Biochemist: What surface does the binder cover? The target is a channel forming colicins domain-containing protein from Verrucomicrobiales, possibly just one domain of it, and the binder is a 90-residue minibinder.

Target sequence: MPVNGLLLTLTEDEKLAQDALLVVAGREDIELGERTGRWQPVVVETEGTRQSHEVHEWLQSVEGVLMVDVVFSSVSEPGEKVKSSDQEANQKAGERSRETDAELPSE

Starting binder: QFNFEFFLKFADKTKFGKELRKFIEEAQELIREVKDPEKKKEIFSALFMILVRFIIEIKENPDMSEEEFDELLSKAELEFLEEYAKALAQ

The predicted pose of the binder on its target:
């Protein structure tokens, strides 16, 4: 199962931060690590990369969570060539395939 | 298999990213040699928490000098080796 290690940055409003952690802890697919000040490490274990992405986006939406940083991710081989969630924006012109420019990226 | 590339792409934009990448790669090699899955998981969890504390110290000291970074990295390396040895001794 995919496992992701994330670091949450909590708001400095401690009441709101505690409320956010109660909300986050309510999910069974999330395990909280030891908090240090406004930083809360979490481990997310899901059944696939789609669920992992949904949990990551949900965490970013929780009031009191200011930022979510990915420290590591684990992917049970998806046969994957996907390096990141967005490879690039593309504008392909001049080549007959997509390798050269078009898709190139912004981030 | 565990992948730190998302974090390391961010770190590579700083002068510290290469040293941090080297530490992580060496730690992963040591973890790969551990045969017991439960010990391997324990040691990896220790690495995760060491990196989290390391990241927090960088975030709290954005003007960190290279000397301060080298000391922090040496401390993280020592801490990892201590956790590695403890897990194997069980």
């Amino acid at each position: 199962m995919p496992v992701n290690g994330l670091l949450l940055t909590l708001t400095e409003d401690e009441k709101l931060a505690q409320d956010a952690l109660l909300v986050v802890a309510g999910r069974e697919d999330i395990e909280l690590g030891e908090r240090t000040g406004r930083w809360q490490p979490v481990v997310v274990e899901t059944e696939g990369t789609r669920q992992s992405h949904e949990v990551h986006e949900w965490l970013q939406s929780v009031e009191g969570v200011l930022m979510v940083d990915v420290v590591f991710s684990s992917v049970s081989e998806p046969g994957e060539k996907v390096k990141s969630s967005d490879q690039e924006a593309n504008q392909k012109a001049g080549e007959r395939s997509r390798e050269t420019d078009a898709e190139l990226p912004s981030e | 298999q565990f992948n730190f590339e998302f974090f390391l792409k961010f770190a590579d934009k700083t002068k510290f990213g290469k040293e941090l990448r080297k530490f992580i790669e060496e730690a992963q090699e040591l973890i790969r040699e551990v045969k017991d899955p439960e010990k391997k998981k324990e040691i990896f969890s220790a690495l995760f928490m060491i990196l989290v504390r390391f990241i927090i110290e960088i975030k709290e000291n954005p003007d960190m000098s290279e000397e301060e970074f080298d000391e922090l990295l040496s401390k993280a390396e020592l801490e990892f080796l201590e956790e590695y040895a403890k897990a194997l001794a069980q």

Structural biologist: A mostly hydrophobic patch of beta strands. The binder's first strand pairs with the target backbone at Ser73, and its third helix lies across the target's Phe72, Val71, Pro41 and Trp39. Every structure and binding outcome here is a computed prediction, with no assay behind it.

Biochemist: Take the starting design as the incumbent. What about methionine in place of its Gln1, which grazes target residues Ser73 to Val75, with leucine in place of Phe44, which rests on target Phe72?

Structural biologist: Computed binding goes down, and the mutant has no reliable pose. Losing an aromatic partner for Phe72 may matter, but either mutation could be responsible.

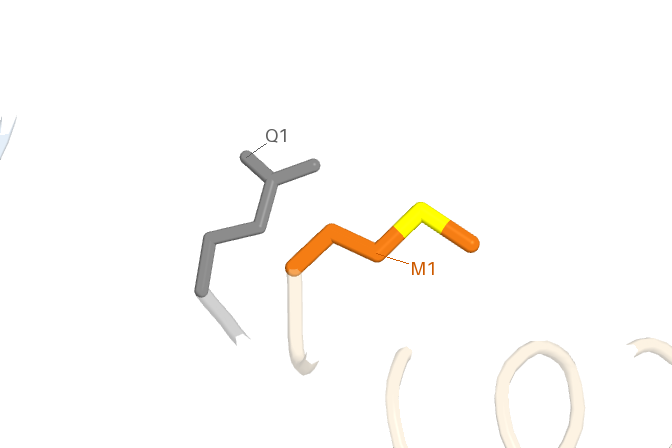
Methionine in place of Gln1, with the old side chain gray and the new orange; target residues, blue in these close-ups, are too distant to appear here. Dashes in these pictures mark polar contacts in a single prediction; the discussion ignores those that don't recur across predictions.

Biochemist: And aspartate in place of Glu60, which lies against target Trp39?

Structural biologist: Down goes computed binding, with the placement uncertain. Aspartate keeps the charge but is a carbon shorter, so it probably offers the indole ring less nonpolar surface.

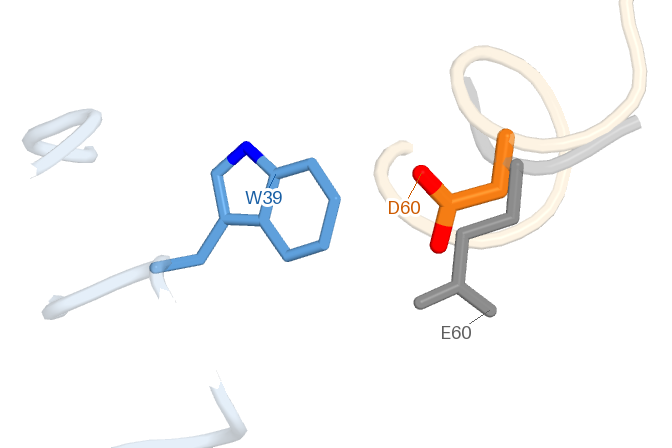
Aspartate in place of Glu60, beside target Trp39.

Biochemist: Suppose we have glutamine in place of Phe7, isoleucine in place of Phe48 and asparagine in place of Val52. Between them, the originals cover the target's Gly5, Pro41, Val71 and Phe72.

Structural biologist: Computed binding goes down, and no trustworthy complex emerges. Two hydrophobic side chains turn polar and a central ring disappears, all plausibly costly on this greasy surface.

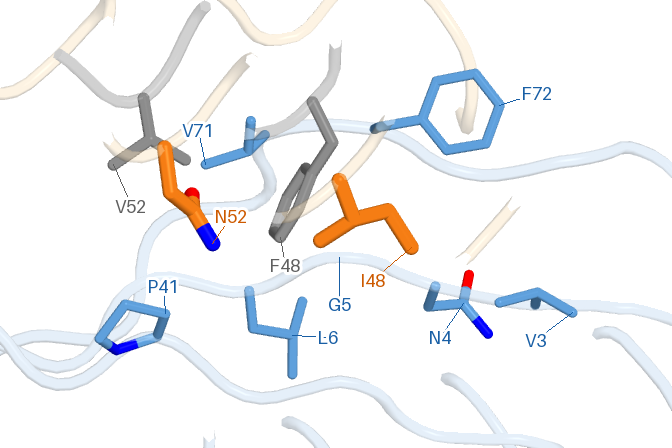
Isoleucine in place of Phe48 and asparagine in place of Val52, near target Gly5, Pro41, Val71 and Phe72.

Biochemist: Valine alone in place of Phe2, the strand residue touching target Phe72 and Ser74?

Structural biologist: That sends computed binding down and leaves the pose in doubt. Valine suits strands, but it probably cannot replace the ring's broad contact with Phe72.

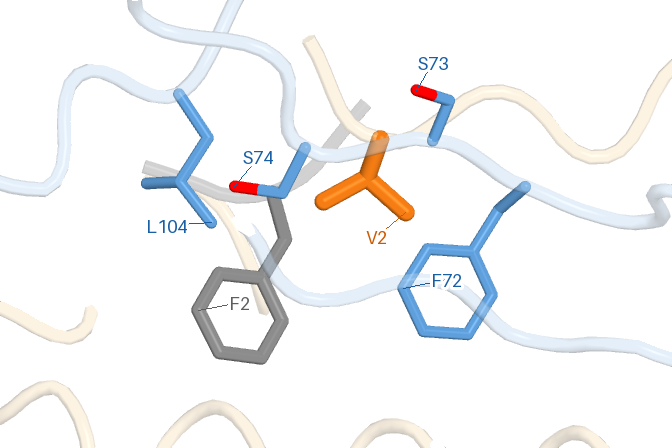
Valine in place of Phe2, near target Phe72, Ser73 and Ser74.

Biochemist: How about tyrosine in place of Met49, which sits on target Pro41 from the third helix?

Structural biologist: Computed binding goes up, making this the incumbent. Tyr49 keeps the Pro41 contact and adds a hydrogen bond to the backbone of target Glu34. Aromatic rings stack well on proline, and the polar tip likely suits the rim of the patch.

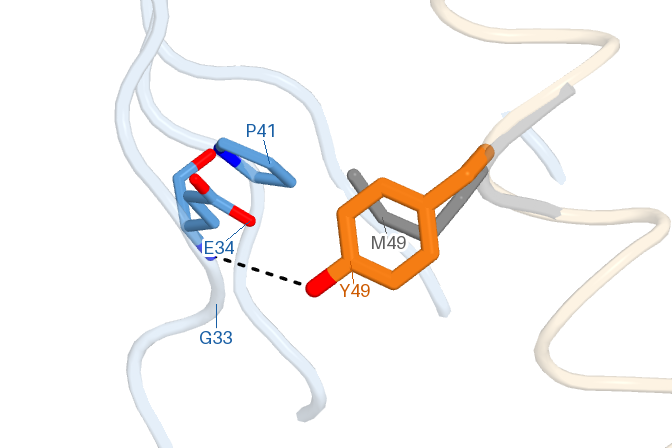
Tyrosine in place of Met49, with target Gly33, Glu34 and Pro41.

Biochemist: Then tyrosine in place of Phe7, the first-helix residue against target Val71?

Structural biologist: Here computed binding goes down. Tyr7 holds no lasting target contact, and the binder shifts. Its Phe48 gains target Val43, but its Leu51 and Ile55 leave target Val71 and Leu7. The added hydroxyl may be hard to accommodate.

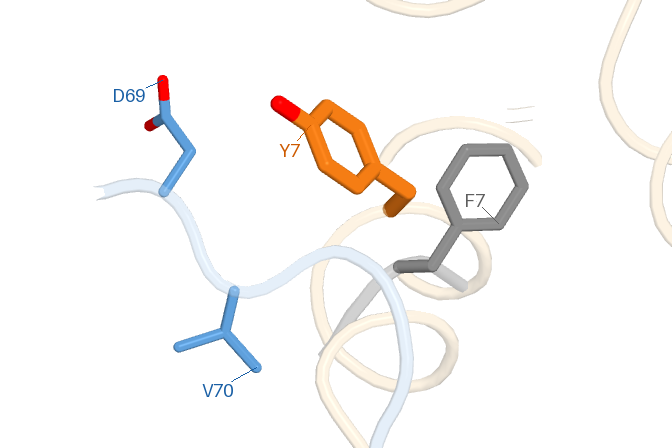
Tyrosine in place of Phe7, near target Asp69 and Val70.

Biochemist: What about tyrosine in place of Phe7, glycine in place of Phe44 and arginine in place of Lys59? In the incumbent, Phe7 touches target Val71, Phe44 has no stable partner on the target, and Lys59 forms a salt bridge with target Asp69.

Structural biologist: Computed binding goes down sharply, without a dependable pose. Tyr7 is already unfavorable alone, and glycine may loosen the third helix. The arginine cannot be judged in this company.

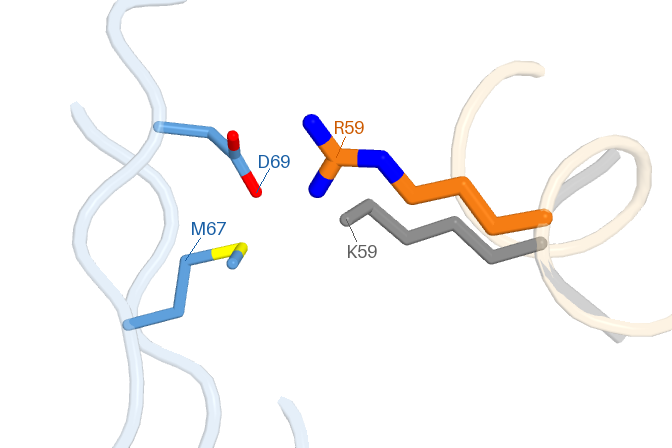
Arginine in place of Lys59, near target Met67 and Asp69.

Biochemist: Consider tryptophan in place of Phe2, glutamate in place of Arg32 and alanine in place of Phe48. Arg32 has no regular target contact, while both rings touch target Phe72, and Phe48 also covers Gly5, Pro41 and Val71.

Structural biologist: Computed binding goes far down, and the docking is unresolved. I suspect the hollow left by alanine mid-interface, though the other mutations may contribute.

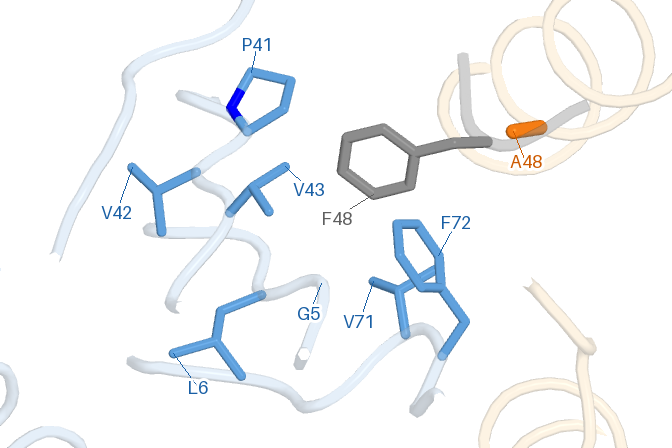
Alanine in place of Phe48, facing target Gly5, Pro41, Val43, Val71 and Phe72.

Biochemist: Histidine in place of Phe2, tyrosine in place of Phe4 and valine in place of Ile55? The rings meet target Phe72, Phe2 also meets Ser74, and Ile55 leans on target Leu7.

Structural biologist: The mutant takes computed binding a long way down, with no credible pose. More polar rings and a shorter aliphatic side chain could each weaken the hydrophobic packing.

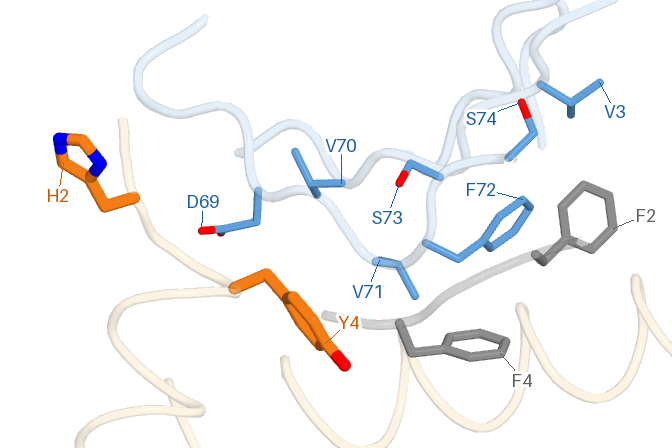
Histidine in place of Phe2 and tyrosine in place of Phe4, near target Val71, Phe72 and Ser74.

Biochemist: And threonine in place of both Gln1, now backbone-bonded to target Val75, and Ile55, against target Leu7?

Structural biologist: Computed binding goes down steeply, and the arrangement is uncertain. A backbone bond needs no particular side chain, so a hydroxyl facing Leu7 is the likelier culprit, though that is only an inference.

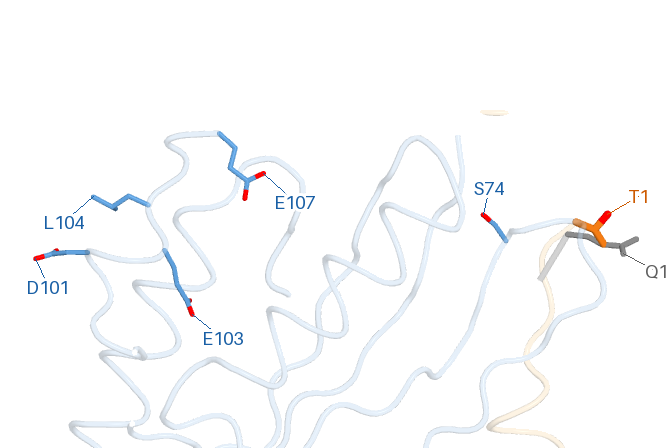
Threonine in place of Gln1, near target Ser74, Glu103 and Leu104.

Biochemist: What of histidine in place of Asn3, isoleucine in place of Ser45 and arginine in place of Lys59? Asn3 pairs with the backbone of target Ser73 and touches Val75, Ser45 has no settled contact, and Lys59 bridges to target Asp69.

Structural biologist: Computed binding goes up greatly, and this becomes the incumbent. His3 keeps the backbone pairing, Ile45 reaches target Val3 and Val43, and Arg59 trades the salt bridge for packing on target Trp39. The pose shifts, bringing the binder's Gln1, Phe6 and Lys41 to target Glu77, Val71 and Val3, respectively. Isoleucine suits those valines and arginine can lie flat on an indole, but the credit cannot be divided.

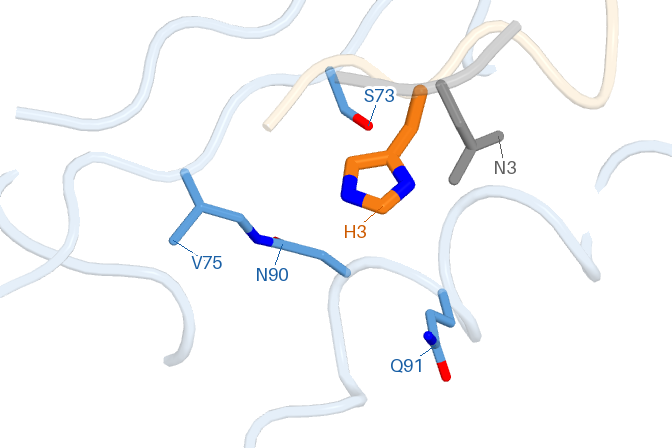
Histidine in place of Asn3, near target Ser73 and Val75.

Biochemist: Now aspartate in place of Phe4, isoleucine in place of Lys9 and arginine in place of Phe44? Both rings currently touch target Phe72, and Lys9 has no consistent target partner.

Structural biologist: Computed binding goes down. Arg44 still meets Phe72, but Asp4 lets go, and Ile9 only brushes target Asp69. The binder moves, losing the hydrogen bonds from its Gln1 to target Glu77 and its His3 to target Ser73, plus its Phe6 contact with Asp69. Charges around Phe72 may unsettle the neighboring strand pairing.

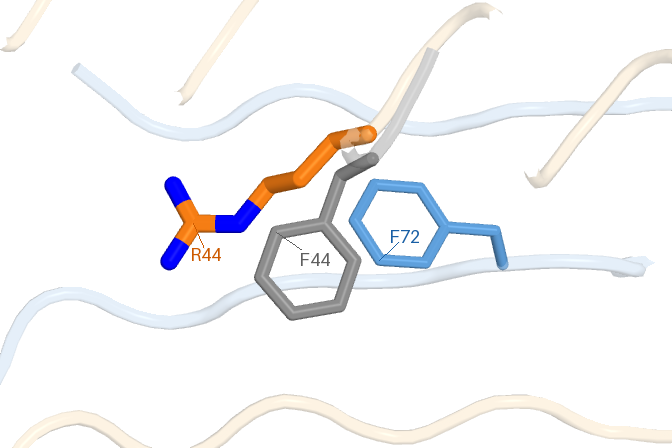
Arginine in place of Phe44, beside target Phe72.

Biochemist: Take leucine in place of Lys41 and aspartate in place of Tyr49. Lys41 touches target Val3 and forms a salt bridge with Glu45, while Tyr49 covers target Gly33, Pro41 and Val43.

Structural biologist: Computed binding goes down heavily, and no pose is convincing. Leucine cannot make the salt bridge, and aspartate would bring a charge onto nonpolar surface. Either might explain it.

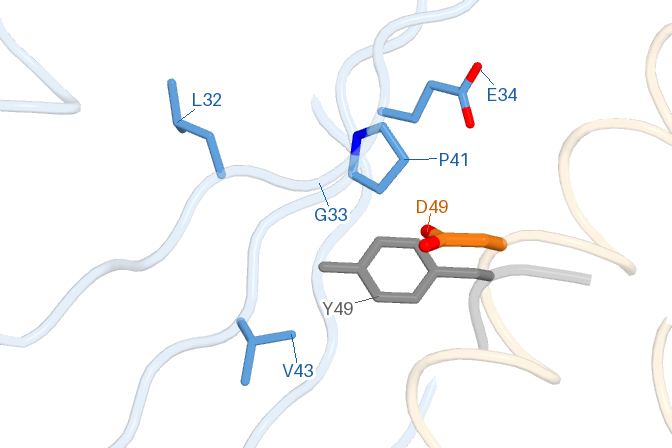
Aspartate in place of Tyr49, near target Gly33, Glu34, Pro41 and Val43.

Biochemist: What about asparagine in place of Lys41 and methionine in place of Tyr49, with valine in place of Phe48? That ring now spans target Gly5, Leu6, Pro41 to Val43, Val71 and Phe72.

Structural biologist: By a wide margin, computed binding goes down, leaving the binding mode unclear. The mutant gives up the charge facing Glu45, undoes the favorable tyrosine and shrinks the central side chain, so the costs probably accumulate.

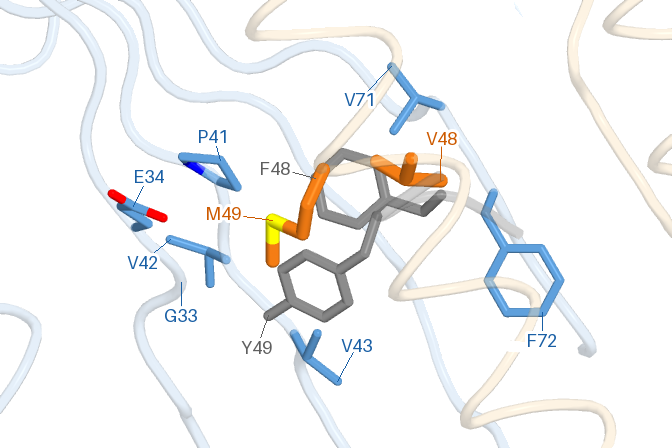
Valine in place of Phe48 and methionine in place of Tyr49, near target Gly33, Pro41, Val43 and Phe72.

Biochemist: Glutamine in place of Glu60, against target Trp39, and lysine in place of the binder's Glu71, a fourth-helix residue with no persistent target contact?

Structural biologist: Computed binding goes up, so both mutations enter the incumbent. Gln60 stays on Trp39, Lys71 finds no steady partner, and the binder's Gln1 loses its bond to target Glu77. The contacts don't explain the gain. Shedding negative charge may help against this acidic target, and glutamine, unlike aspartate, preserves the reach at position 60.

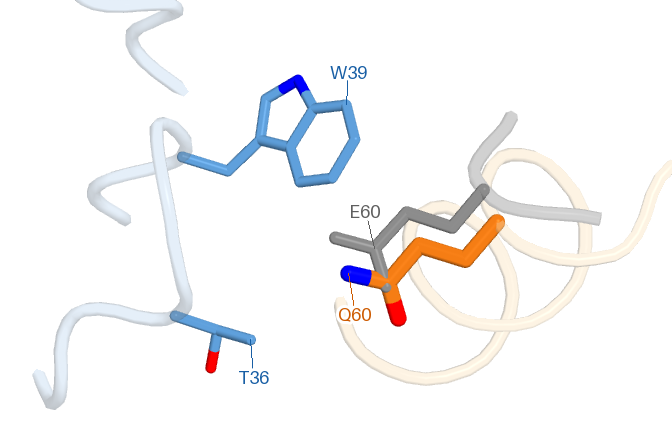
Glutamine in place of Glu60, with target Thr36 and Trp39.

Biochemist: Suppose we have tyrosine in place of Phe7, glutamate in place of Pro37 and alanine in place of Val52. Phe7 now only skims target Val71, Pro37 has no firm contact, and Val52 rests on target Leu7 and Pro41.

Structural biologist: Computed binding goes down. Tyr7 presses on Val71, but Ala52 scarcely reaches Pro41, and Glu37 approaches the like-charged target Glu77. As the binder shifts, its Ile56 gains target Leu7, while its Phe2 and Leu51 lose target Phe72 and Val71. Thinner packing and repulsion may both count.

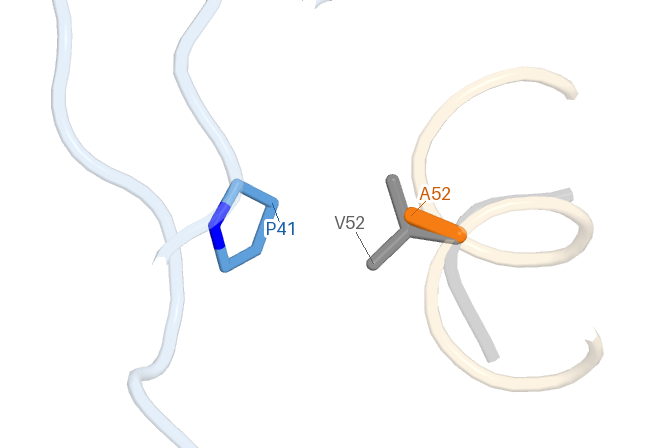
Alanine in place of Val52, beside target Pro41.

Biochemist: And tyrosine in place of both Phe4, on target Phe72, and Phe7, lightly touching target Val71?

Structural biologist: Computed binding goes down drastically. Both tyrosines keep the same contacts, so those offer no explanation. Partly burying unpaired hydroxyls is one possibility.

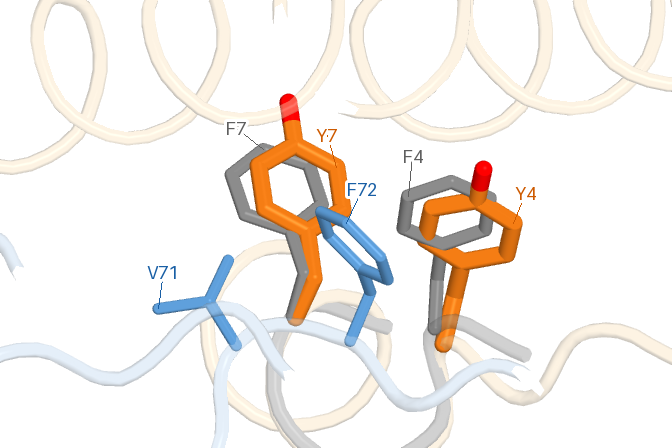
Tyrosine in place of Phe4 and Phe7, near target Val71 and Phe72.

Biochemist: What about threonine in place of Phe2, which lies on target Phe72 and Ser74, with tyrosine in place of Phe7, at the fringe of target Val71?

Structural biologist: Again computed binding goes far down. Tyr7 settles on Val71 and Phe72, but Thr2 merely grazes target Ser73. The binder shifts, and its Gln1 and His3 lose their backbone bonds to target Val75 and Ser73. The ring at position 2 may anchor that strand, although Tyr7 could share the blame.

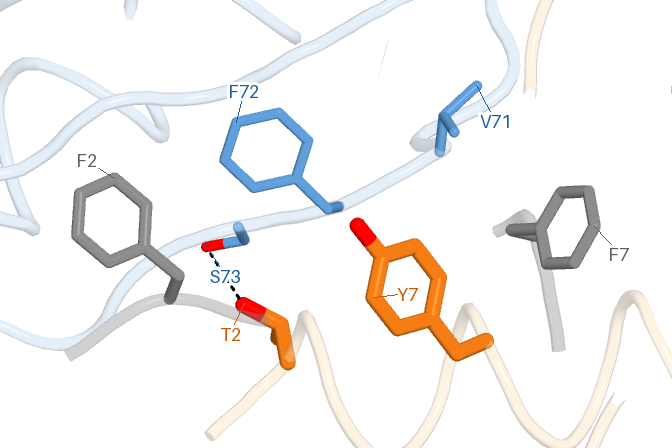
Threonine in place of Phe2 and tyrosine in place of Phe7, near target Val71, Phe72 and Ser73.

Biochemist: Which design comes out best overall?

Structural biologist: The incumbent carrying His3, Ile45, Tyr49, Arg59, Gln60 and Lys71. Its computed binding is far above the starting design's, and its interface is predicted with confidence.

Final binder: QFHFEFFLKFADKTKFGKELRKFIEEAQELIREVKDPEKKKEIFIALFYILVRFIIEIRQNPDMSEEEFDKLLSKAELEFLEEYAKALAQ

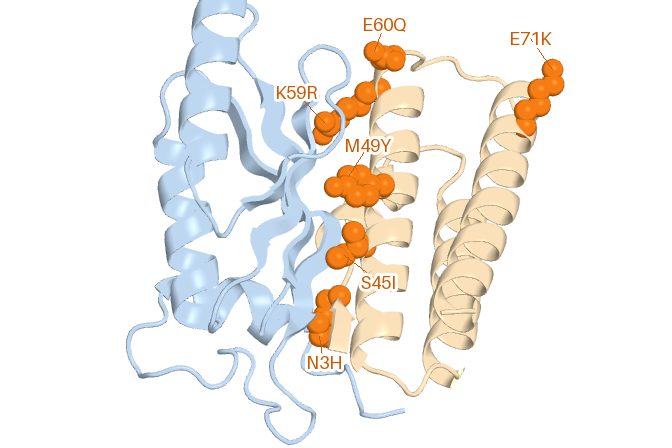
The final complex, with the target pale blue, the binder pale orange and side chains that differ from the start as orange spheres.

Biochemist: So what does this target want from a binder?

Structural biologist: The predictions favor a short strand paired with target Ser73 and Val75, and a hydrophobic helix face across the sheet. On the binder, they favor phenylalanine at 2 and 4 against target Phe72, at 7 near Val71, and at 48 in the center. Tyrosine at 49 suits target Pro41, while aliphatic residues at 45, 51, 52 and 55 cover the target's Val3, Val43, Val71, Pro41 and Leu7. At the edges, they favor lysine at 41 opposite target Glu45, and long side chains such as Arg59 and Gln60 beside Ile56 on target Trp39.

Only the preferences at binder positions 2, 7, 49 and 60 have support from single mutations; the rest come from combinations and contacts. The predictions argue against shrinking the hydrophobic anchors or making them polar, adding a hydroxyl at 7, shortening the side chain at 60 and, more tentatively, bringing negative charge near this acidic target.